Side-chain replacements in an antibody Fv directed at a Pasteurellaceae nucleotidyltransferase substrate binding protein

The site on this Pasteurellaceae nucleotidyltransferase substrate binding protein posed a mixed chemical problem: an acidic loop lay beside helices bearing both charged and aliphatic side chains. All structures and binding effects were model predictions, and experiments might show otherwise.

Target sequence: MEQQDIRWKQRFENYQHAVAYLKDDVEKYADTDLDIIKKGIIQSFEIAHELAWKVMQDYLKYQGLLDANGPRNVTRIAFQYELIFEGHHWMEMLNSRNMTVHTYDAQILLKEFEKIVHIYLPLFLALEKRMMELWQKSLD

Starting Fv: VH: EVQLVESGGGLVQPGGSLRLSCAASGLNISEYRFRWVRQAPGKGLEWVSLISAEGRTYYADSVKGRFIISRHNSKNILYLQMNSLRAEDTAVYFCARVGFPQAFDVWGQGTAVTVSA VL: DIQLTQSPSFLSASVGDRVTITCRASQGIHLALAWYQQKPGRAPKLLIYAASILESGVPSRFSGSGSGTVFTLTISSLQPEDFATYYCQQDYSKTLTFGQGTKLEIK

Structure prediction before any mutation:
Amino acid sequence: MEQQDIRWKQRFENYQHAVAYLKDDVEKYADTDLDIIKKGIIQSFEIAHELAWKVMQDYLKYQGLLDANGPRNVTRIAFQYELIFEGHHWMEMLNSRNMTVHTYDAQILLKEFEKIVHIYLPLFLALEKRMMELWQKSLD
Amino acid sequence: EVQLVESGGGLVQPGGSLRLSCAASGLNISEYRFRWVRQAPGKGLEWVSLISAEGRTYYADSVKGRFIISRHNSKNILYLQMNSLRAEDTAVYFCARVGFPQAFDVWGQGTAVTVSA
Amino acid sequence: DIQLTQSPSFLSASVGDRVTITCRASQGIHLALAWYQQKPGRAPKLLIYAASILESGVPSRFSGSGSGTVFTLTISSLQPEDFATYYCQQDYSKTLTFGQGTKLEIK
Repeated sequence: MEQQDIRWKQRFENYQHAVAYLKDDVEKYADTDLDIIKKGIIQSFEIAHELAWKVMQDYLKYQGLLDANGPRNVTRIAFQYELIFEGHHWMEMLNSRNMTVHTYDAQILLKEFEKIVHIYLPLFLALEKRMMELWQKSLD
Repeated sequence: EVQLVESGGGLVQPGGSLRLSCAASGLNISEYRFRWVRQAPGKGLEWVSLISAEGRTYYADSVKGRFIISRHNSKNILYLQMNSLRAEDTAVYFCARVGFPQAFDVWGQGTAVTVSA
Repeated sequence: DIQLTQSPSFLSASVGDRVTITCRASQGIHLALAWYQQKPGRAPKLLIYAASILESGVPSRFSGSGSGTVFTLTISSLQPEDFATYYCQQDYSKTLTFGQGTKLEIK
């Protein structure tokens, strides 16, 4: 039990560091006009999102949901089990990652950057709070 | 310890000018975003201006063309130059650090501006 | 602009009471809502950001909830230092707006 419980908690600590890094950058640069800074924050978002869905996967599998595989399916199950709220915006994050990899358009880049600042990072913080509550309950 | 301390408020006649200062300690102002926010007597809060970490400036419509936000990085001071003052500009003016994503996590104590004939 | 309407505008309560303040946005703002406490003659103090996340150093008796257009601030057991005016603020658009405030007074 303790050994299986350790996997999602270790992933969660990495998630916390990635979210803190992204949050610090957004606190400084949310209003930036510099595309190089926007691209850096988008990359930090992609790292945090990868960790987010993997934390959710590890936790769901620890709870016995062994079919929680792949980021889209993990997101759907996480929403169903109330690990996250705003399921449609969580799903939109997968589209945002695909668009930033393939974009040659500065206006698309700006729109995705603003989604990270105003929508996605708040959702990462909400997940962080939820996972901290679950961590605390596991100690009881 | 991070602190913001405003100064420069006072009584001024309509059409007059004032310059407010916001002295920062415990942080480098060039690394953060800051806003001026005001509160008229007995009223709520209203944003006034924003300066980004890159130094770009933004203004509420009510003050555009009359107010100028700026900073002096080596002195670690933010300024608000207020020109063509009107009675409706009467308020306590706060400087505030913009945290995540646009919430104000550090506030000064405010400086009062009264515009009266 | 996104308008925020708080209810009630005025609330009278006793120490130990549970208090709930509601903030309604004129359009969906997802989780982009902050709550502030302001005492007379002082600057506002950030309590909650991203609708539900407590700012560091804020007592656990404060909590926030909601998403989209309706948000609540709850104080689970009022303390003497909690009598103040409370403001919500949306940060979804660059044109930031605040609610009109809720004054919480001793009964």

Residues were numbered sequentially along each chain, without an antibody numbering scheme. Each mutant was made from and compared with the best design so far, termed the reference.

1. Two replacements were made, light-chain p.Ile53Tyr and p.Tyr92Ile, and predicted binding was essentially unchanged. Light-chain residue 53 exchanged contact with target Leu125 for Pro122 and Ala126, while Ile92 rested on target His118 as the tyrosine had. Light-chain Lys94 took over from heavy-chain Arg56 in pairing with target Asp33. These exchanges may have balanced out, and neither replacement was kept.

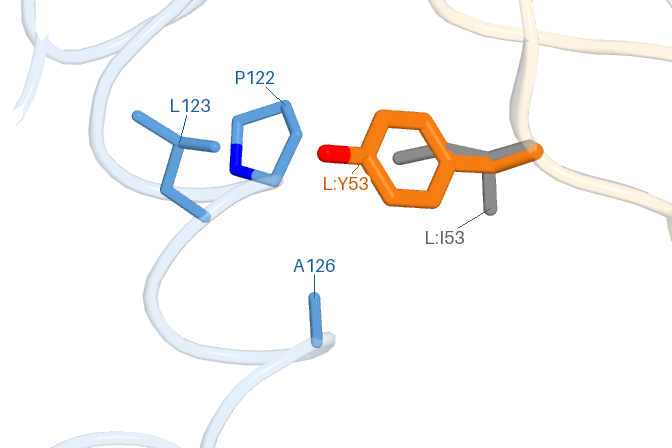
Light-chain p.Ile53Tyr near target Pro122, Leu123 and Ala126, with the old binder laid onto the new pose (old side chain gray, new orange, target residues blue). These views use one predicted model apiece and draw its polar contacts as dashes; the text follows the consensus of the predictions, so the two can differ.

2. For this binder, light-chain p.Asp91Ser was predicted to be about neutral. Aspartate had hydrogen-bonded through its backbone to target His118, whereas serine only grazed that residue, suggesting that the bond contributed little on balance. The reference stood.

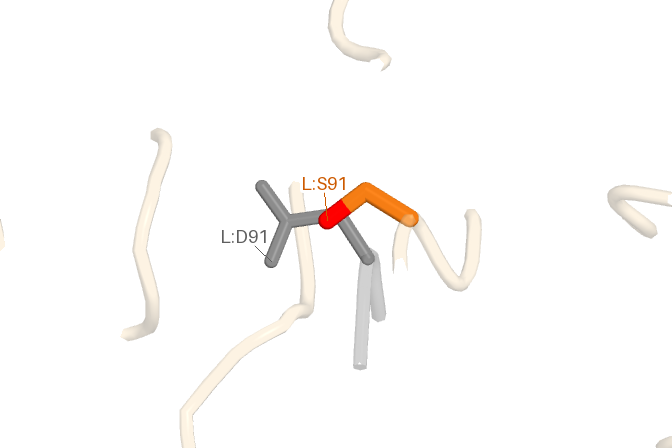
Light-chain p.Asp91Ser, with no target residue close enough to draw.

3. The complex bearing heavy-chain p.Tyr58Phe and light-chain p.Asp91Tyr was expected to be far looser than the reference complex. Heavy-chain Tyr58 had skirted target Asp31 and Asp33, and light-chain Asp91 had bonded to target His118. The mutant could not be placed reliably, so no new contacts explained the decline. It was discarded.

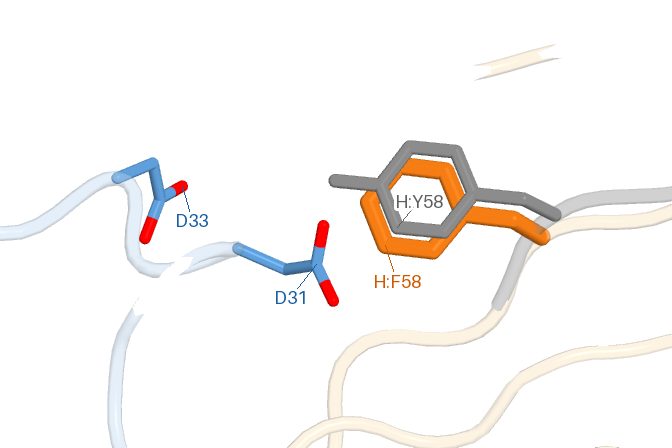
Heavy-chain p.Tyr58Phe with target Asp31 and Asp33.

4. Modelled binding after light-chain p.Leu31Ser and p.Ile53Tyr was reduced. Leucine had lain against target Pro122 and Leu123, but serine found no lasting partner. The tyrosine packed against target Pro122, Leu125 and Ala126 and added hydrogen bonds to the target backbone. Because it had been tolerated in mutant 1, the loss of nonpolar contact at light-chain position 31 seemed the likelier cause. Neither replacement was retained.

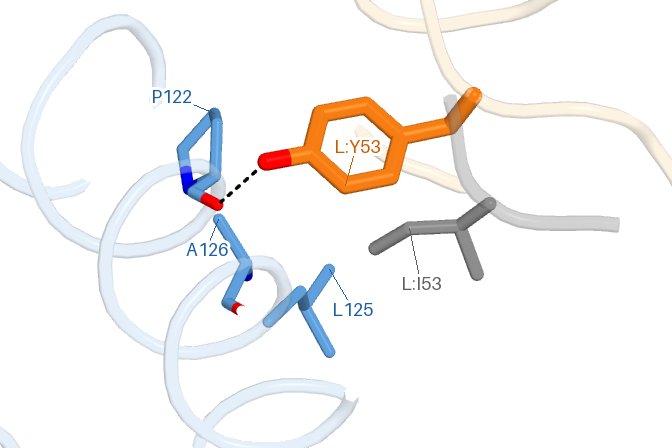
Light-chain p.Ile53Tyr with target Pro122, Leu125 and Ala126.

5. Heavy-chain p.Ala53Thr with light-chain p.Lys94Arg was a large gain for predicted binding. Threonine preserved the alanine's contact with target Tyr29 and added a hydrogen bond to the backbone of target Lys28. Arginine formed a salt bridge with target Asp31, which lysine had scarcely reached. The added hydroxyl and the longer reach of the guanidinium group could each have helped, and the pair entered the reference together.

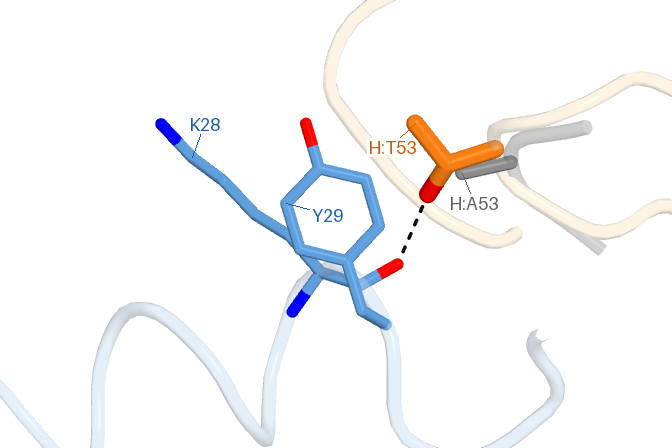
Heavy-chain p.Ala53Thr with target Lys28 and Tyr29.

6. Heavy-chain p.Tyr58Phe and p.Pro101Val left the computed hold on the target tighter. Proline had only brushed target Val26, Ala30 and Val117, whereas valine settled against Val117. Phenylalanine lost the tyrosine's marginal contacts with the acidic loop. Elsewhere, heavy-chain Arg56 gained a hydrogen bond to the backbone of target Asp31, and heavy-chain Phe100 left target Val26. Better nonpolar packing or the new bond may have been responsible. Both replacements were carried forward.

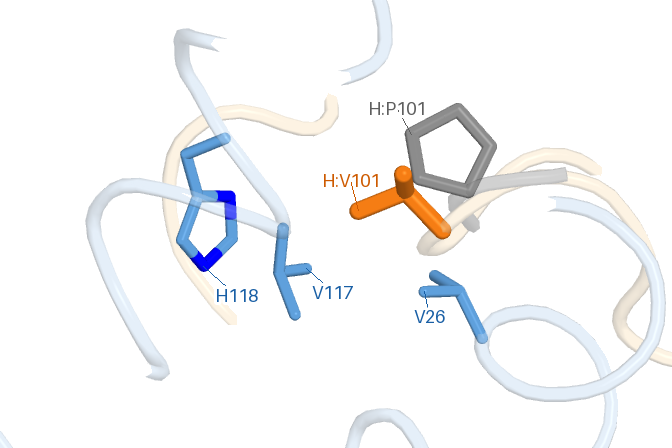
Heavy-chain p.Pro101Val with target Val26, Val117 and His118.

7. The binder received heavy-chain p.Arg56Lys and light-chain p.Leu31Tyr, and the predicted outcome was a decline. Lysine kept the salt bridge with target Asp33 but lacked the arginine's bond to the Asp31 backbone. Tyrosine gave up the leucine's contact with target Phe85 and hydrogen-bonded to target Glu86, which lost its bond to light-chain His30. The new bond thus appeared merely to displace an existing one. The reference was kept.

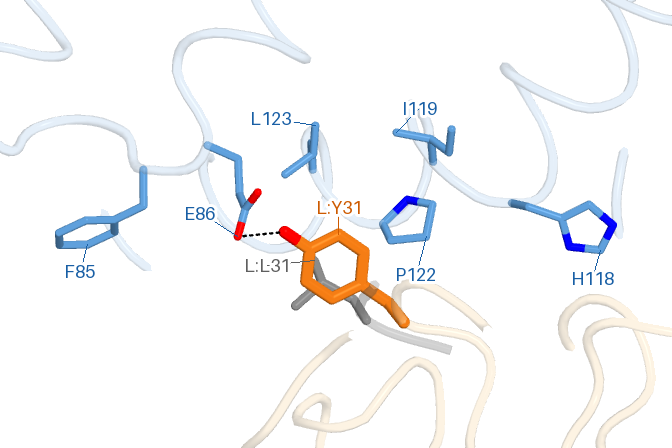
Light-chain p.Leu31Tyr with target residues including Phe85, Glu86, Pro122 and Leu123.

8. For this binder, heavy-chain p.Arg33Gln with light-chain p.Arg94Asn greatly hindered modelled binding. Both arginines had formed salt bridges with target Asp31. Without them the Fv adopted a different pose, with glutamine against target His102 and Tyr104 and asparagine bonded to that same tyrosine. Positive charge around target Asp31 therefore probably helped to anchor the original pose. The mutant was dropped.

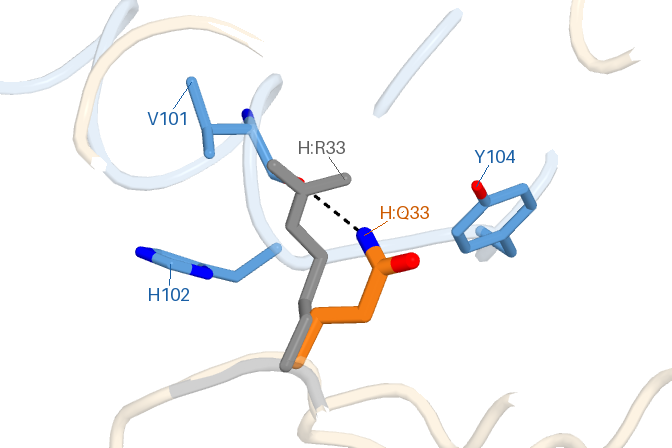
Heavy-chain p.Arg33Gln near target Val101, His102 and Tyr104, with the old binder laid onto the new pose.

9. The complex carrying heavy-chain p.Leu50Tyr and light-chain p.His30Lys was predicted to be much looser. The leucine had sat at the fringe of target Asp31, while the histidine had bonded to target Glu86 and packed against Ile119 and Leu123. No dependable pose emerged, so crowding by tyrosine or loss of the histidine ring's fit remained conjecture. Neither replacement was adopted.

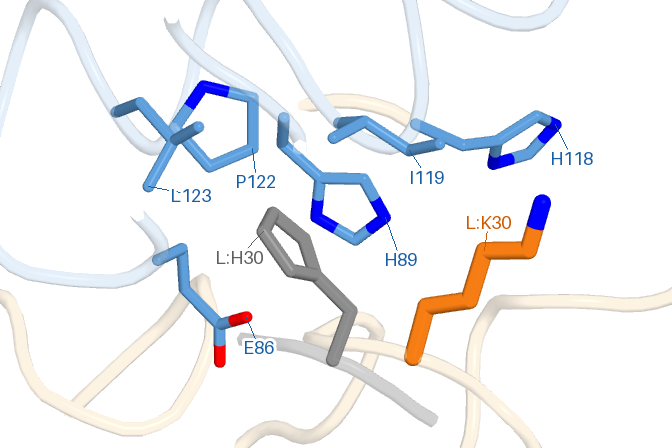
Light-chain p.His30Lys with target residues including Glu86, His89, Ile119 and Leu123.

10. Computed binding after heavy-chain p.Glu54His and light-chain p.Tyr49Ser was sharply reduced. The glutamate had hydrogen-bonded to target Thr32 and touched Leu34, and the framework tyrosine had leaned on target Lys23. Either set of contacts might have mattered, but the mutant's placement was too uncertain to tell. The reference remained.

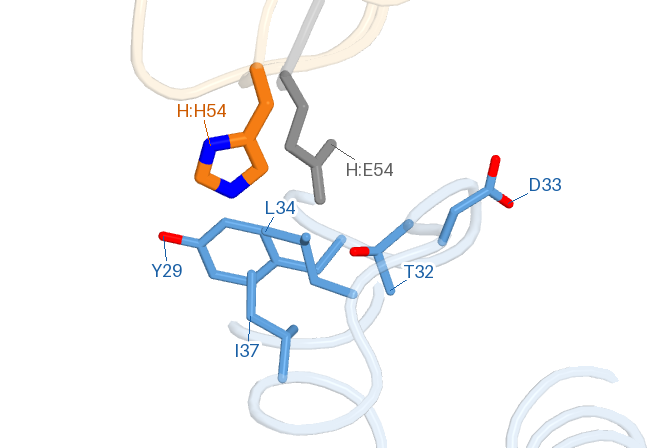
Heavy-chain p.Glu54His with target Tyr29, Thr32, Asp33, Leu34 and Ile37.

11. Heavy-chain p.Thr53Gln with light-chain p.His30Met was a large loss for predicted binding. Glutamine may have been too long to reproduce the threonine's bond to the target Lys28 backbone, and methionine could not donate the histidine's bond to target Glu86. No trustworthy structure was available to check either idea, and both replacements were set aside.

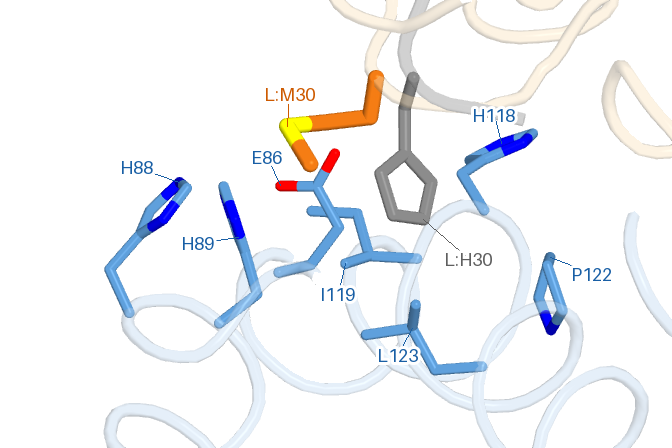
Light-chain p.His30Met with target residues including Glu86, His88, Ile119 and Leu123.

12. Heavy-chain p.Val101Ile and light-chain p.Arg94Asn left the modelled hold far looser. Isoleucine met target Pro122 instead of Val117, and asparagine offered target Asp31 a neutral hydrogen bond in place of a salt bridge. Together with mutant 8, this pointed to a need for the arginine, although the bulkier isoleucine could also have contributed. The pair was not kept.

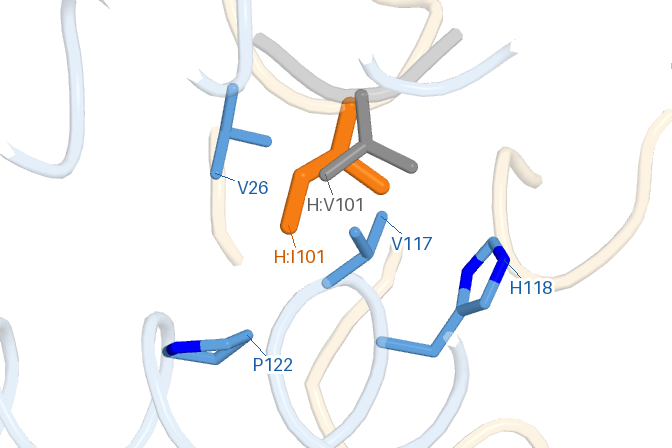
Heavy-chain p.Val101Ile with target Val26, Val117, His118 and Pro122.

13. A single replacement was made, heavy-chain p.Phe100Gly, and the predicted outcome was an improvement. The ring's packing against target Lys23, Leu121, Pro122 and Leu125 disappeared, as did the contact of heavy-chain Val101 with target Val117. In return, the backbones of heavy-chain Gly100 and Val101 hydrogen-bonded to target Glu27. Heavy-chain Arg33 also gained a bond to the target Val26 backbone, and heavy-chain Phe58 reached target Asp31. Glycine's small size and flexibility probably let CDR-H3 bring its main chain up to the glutamate. This mutant became the reference.

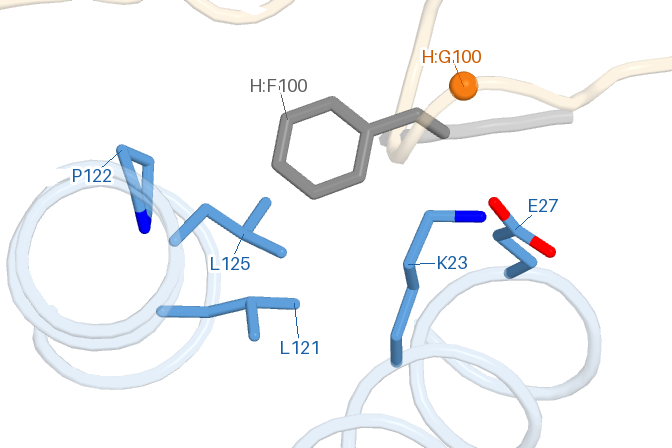
Heavy-chain p.Phe100Gly with target Lys23, Glu27, Leu121, Pro122 and Leu125.

14. For this binder, heavy-chain p.Arg33Lys with p.Arg56Glu hindered computed binding. Lysine retained the salt bridge with target Asp31 but lost the arginine's packing and its bonds to the backbones of target Val26 and Glu27. Glutamate replaced a salt bridge to target Asp33 with a presumably repulsive pairing of like charges. New contacts elsewhere apparently did not compensate, and the reference stood.

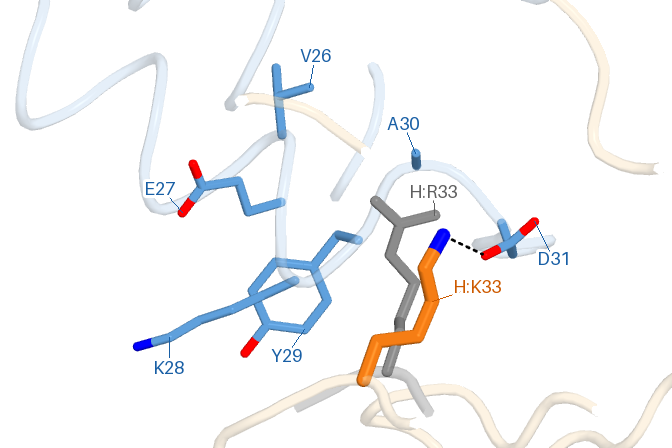
Heavy-chain p.Arg33Lys with target Val26 through Asp31.

The best design overall was mutant 13, which was predicted to bind far better than the starting Fv, through a confidently modelled interface. It carried heavy-chain p.Ala53Thr, p.Tyr58Phe, p.Phe100Gly and p.Pro101Val, together with light-chain p.Lys94Arg.

Final Fv: VH: EVQLVESGGGLVQPGGSLRLSCAASGLNISEYRFRWVRQAPGKGLEWVSLISTEGRTFYADSVKGRFIISRHNSKNILYLQMNSLRAEDTAVYFCARVGGVQAFDVWGQGTAVTVSA VL: DIQLTQSPSFLSASVGDRVTITCRASQGIHLALAWYQQKPGRAPKLLIYAASILESGVPSRFSGSGSGTVFTLTISSLQPEDFATYYCQQDYSRTLTFGQGTKLEIK

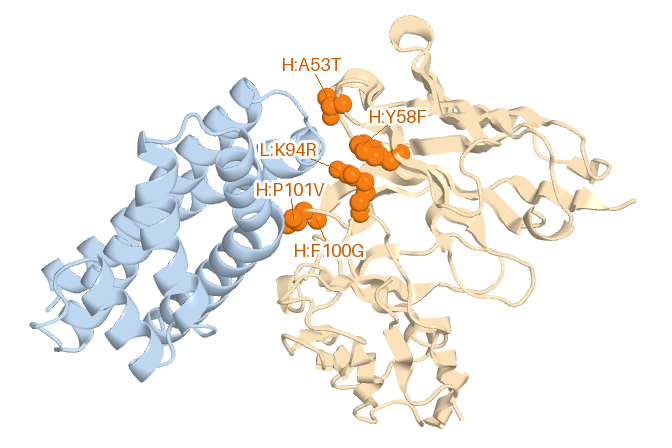
The whole final complex, with the target pale blue, the binder pale orange and side chains that differ from the start as orange spheres.

At the target's acidic loop, the predictions favored arginines: heavy-chain 33 and light-chain 94 for target Asp31, and heavy-chain 56 for target Asp33. Along the adjoining helix they favored a short hydrogen-bonding threonine at heavy-chain 53, and glycine and valine at heavy-chain 100 and 101, whose backbones engaged target Glu27. Around target Ile119, Pro122 and Leu123, they favored keeping the polar ring of light-chain His30 and the nonpolar Leu31. They disfavored neutral or acidic substitutes for the arginines, lysine in their place, and a bulky ring at heavy-chain 100. Only that last preference was isolated by a single replacement; the others were inferred from pairs.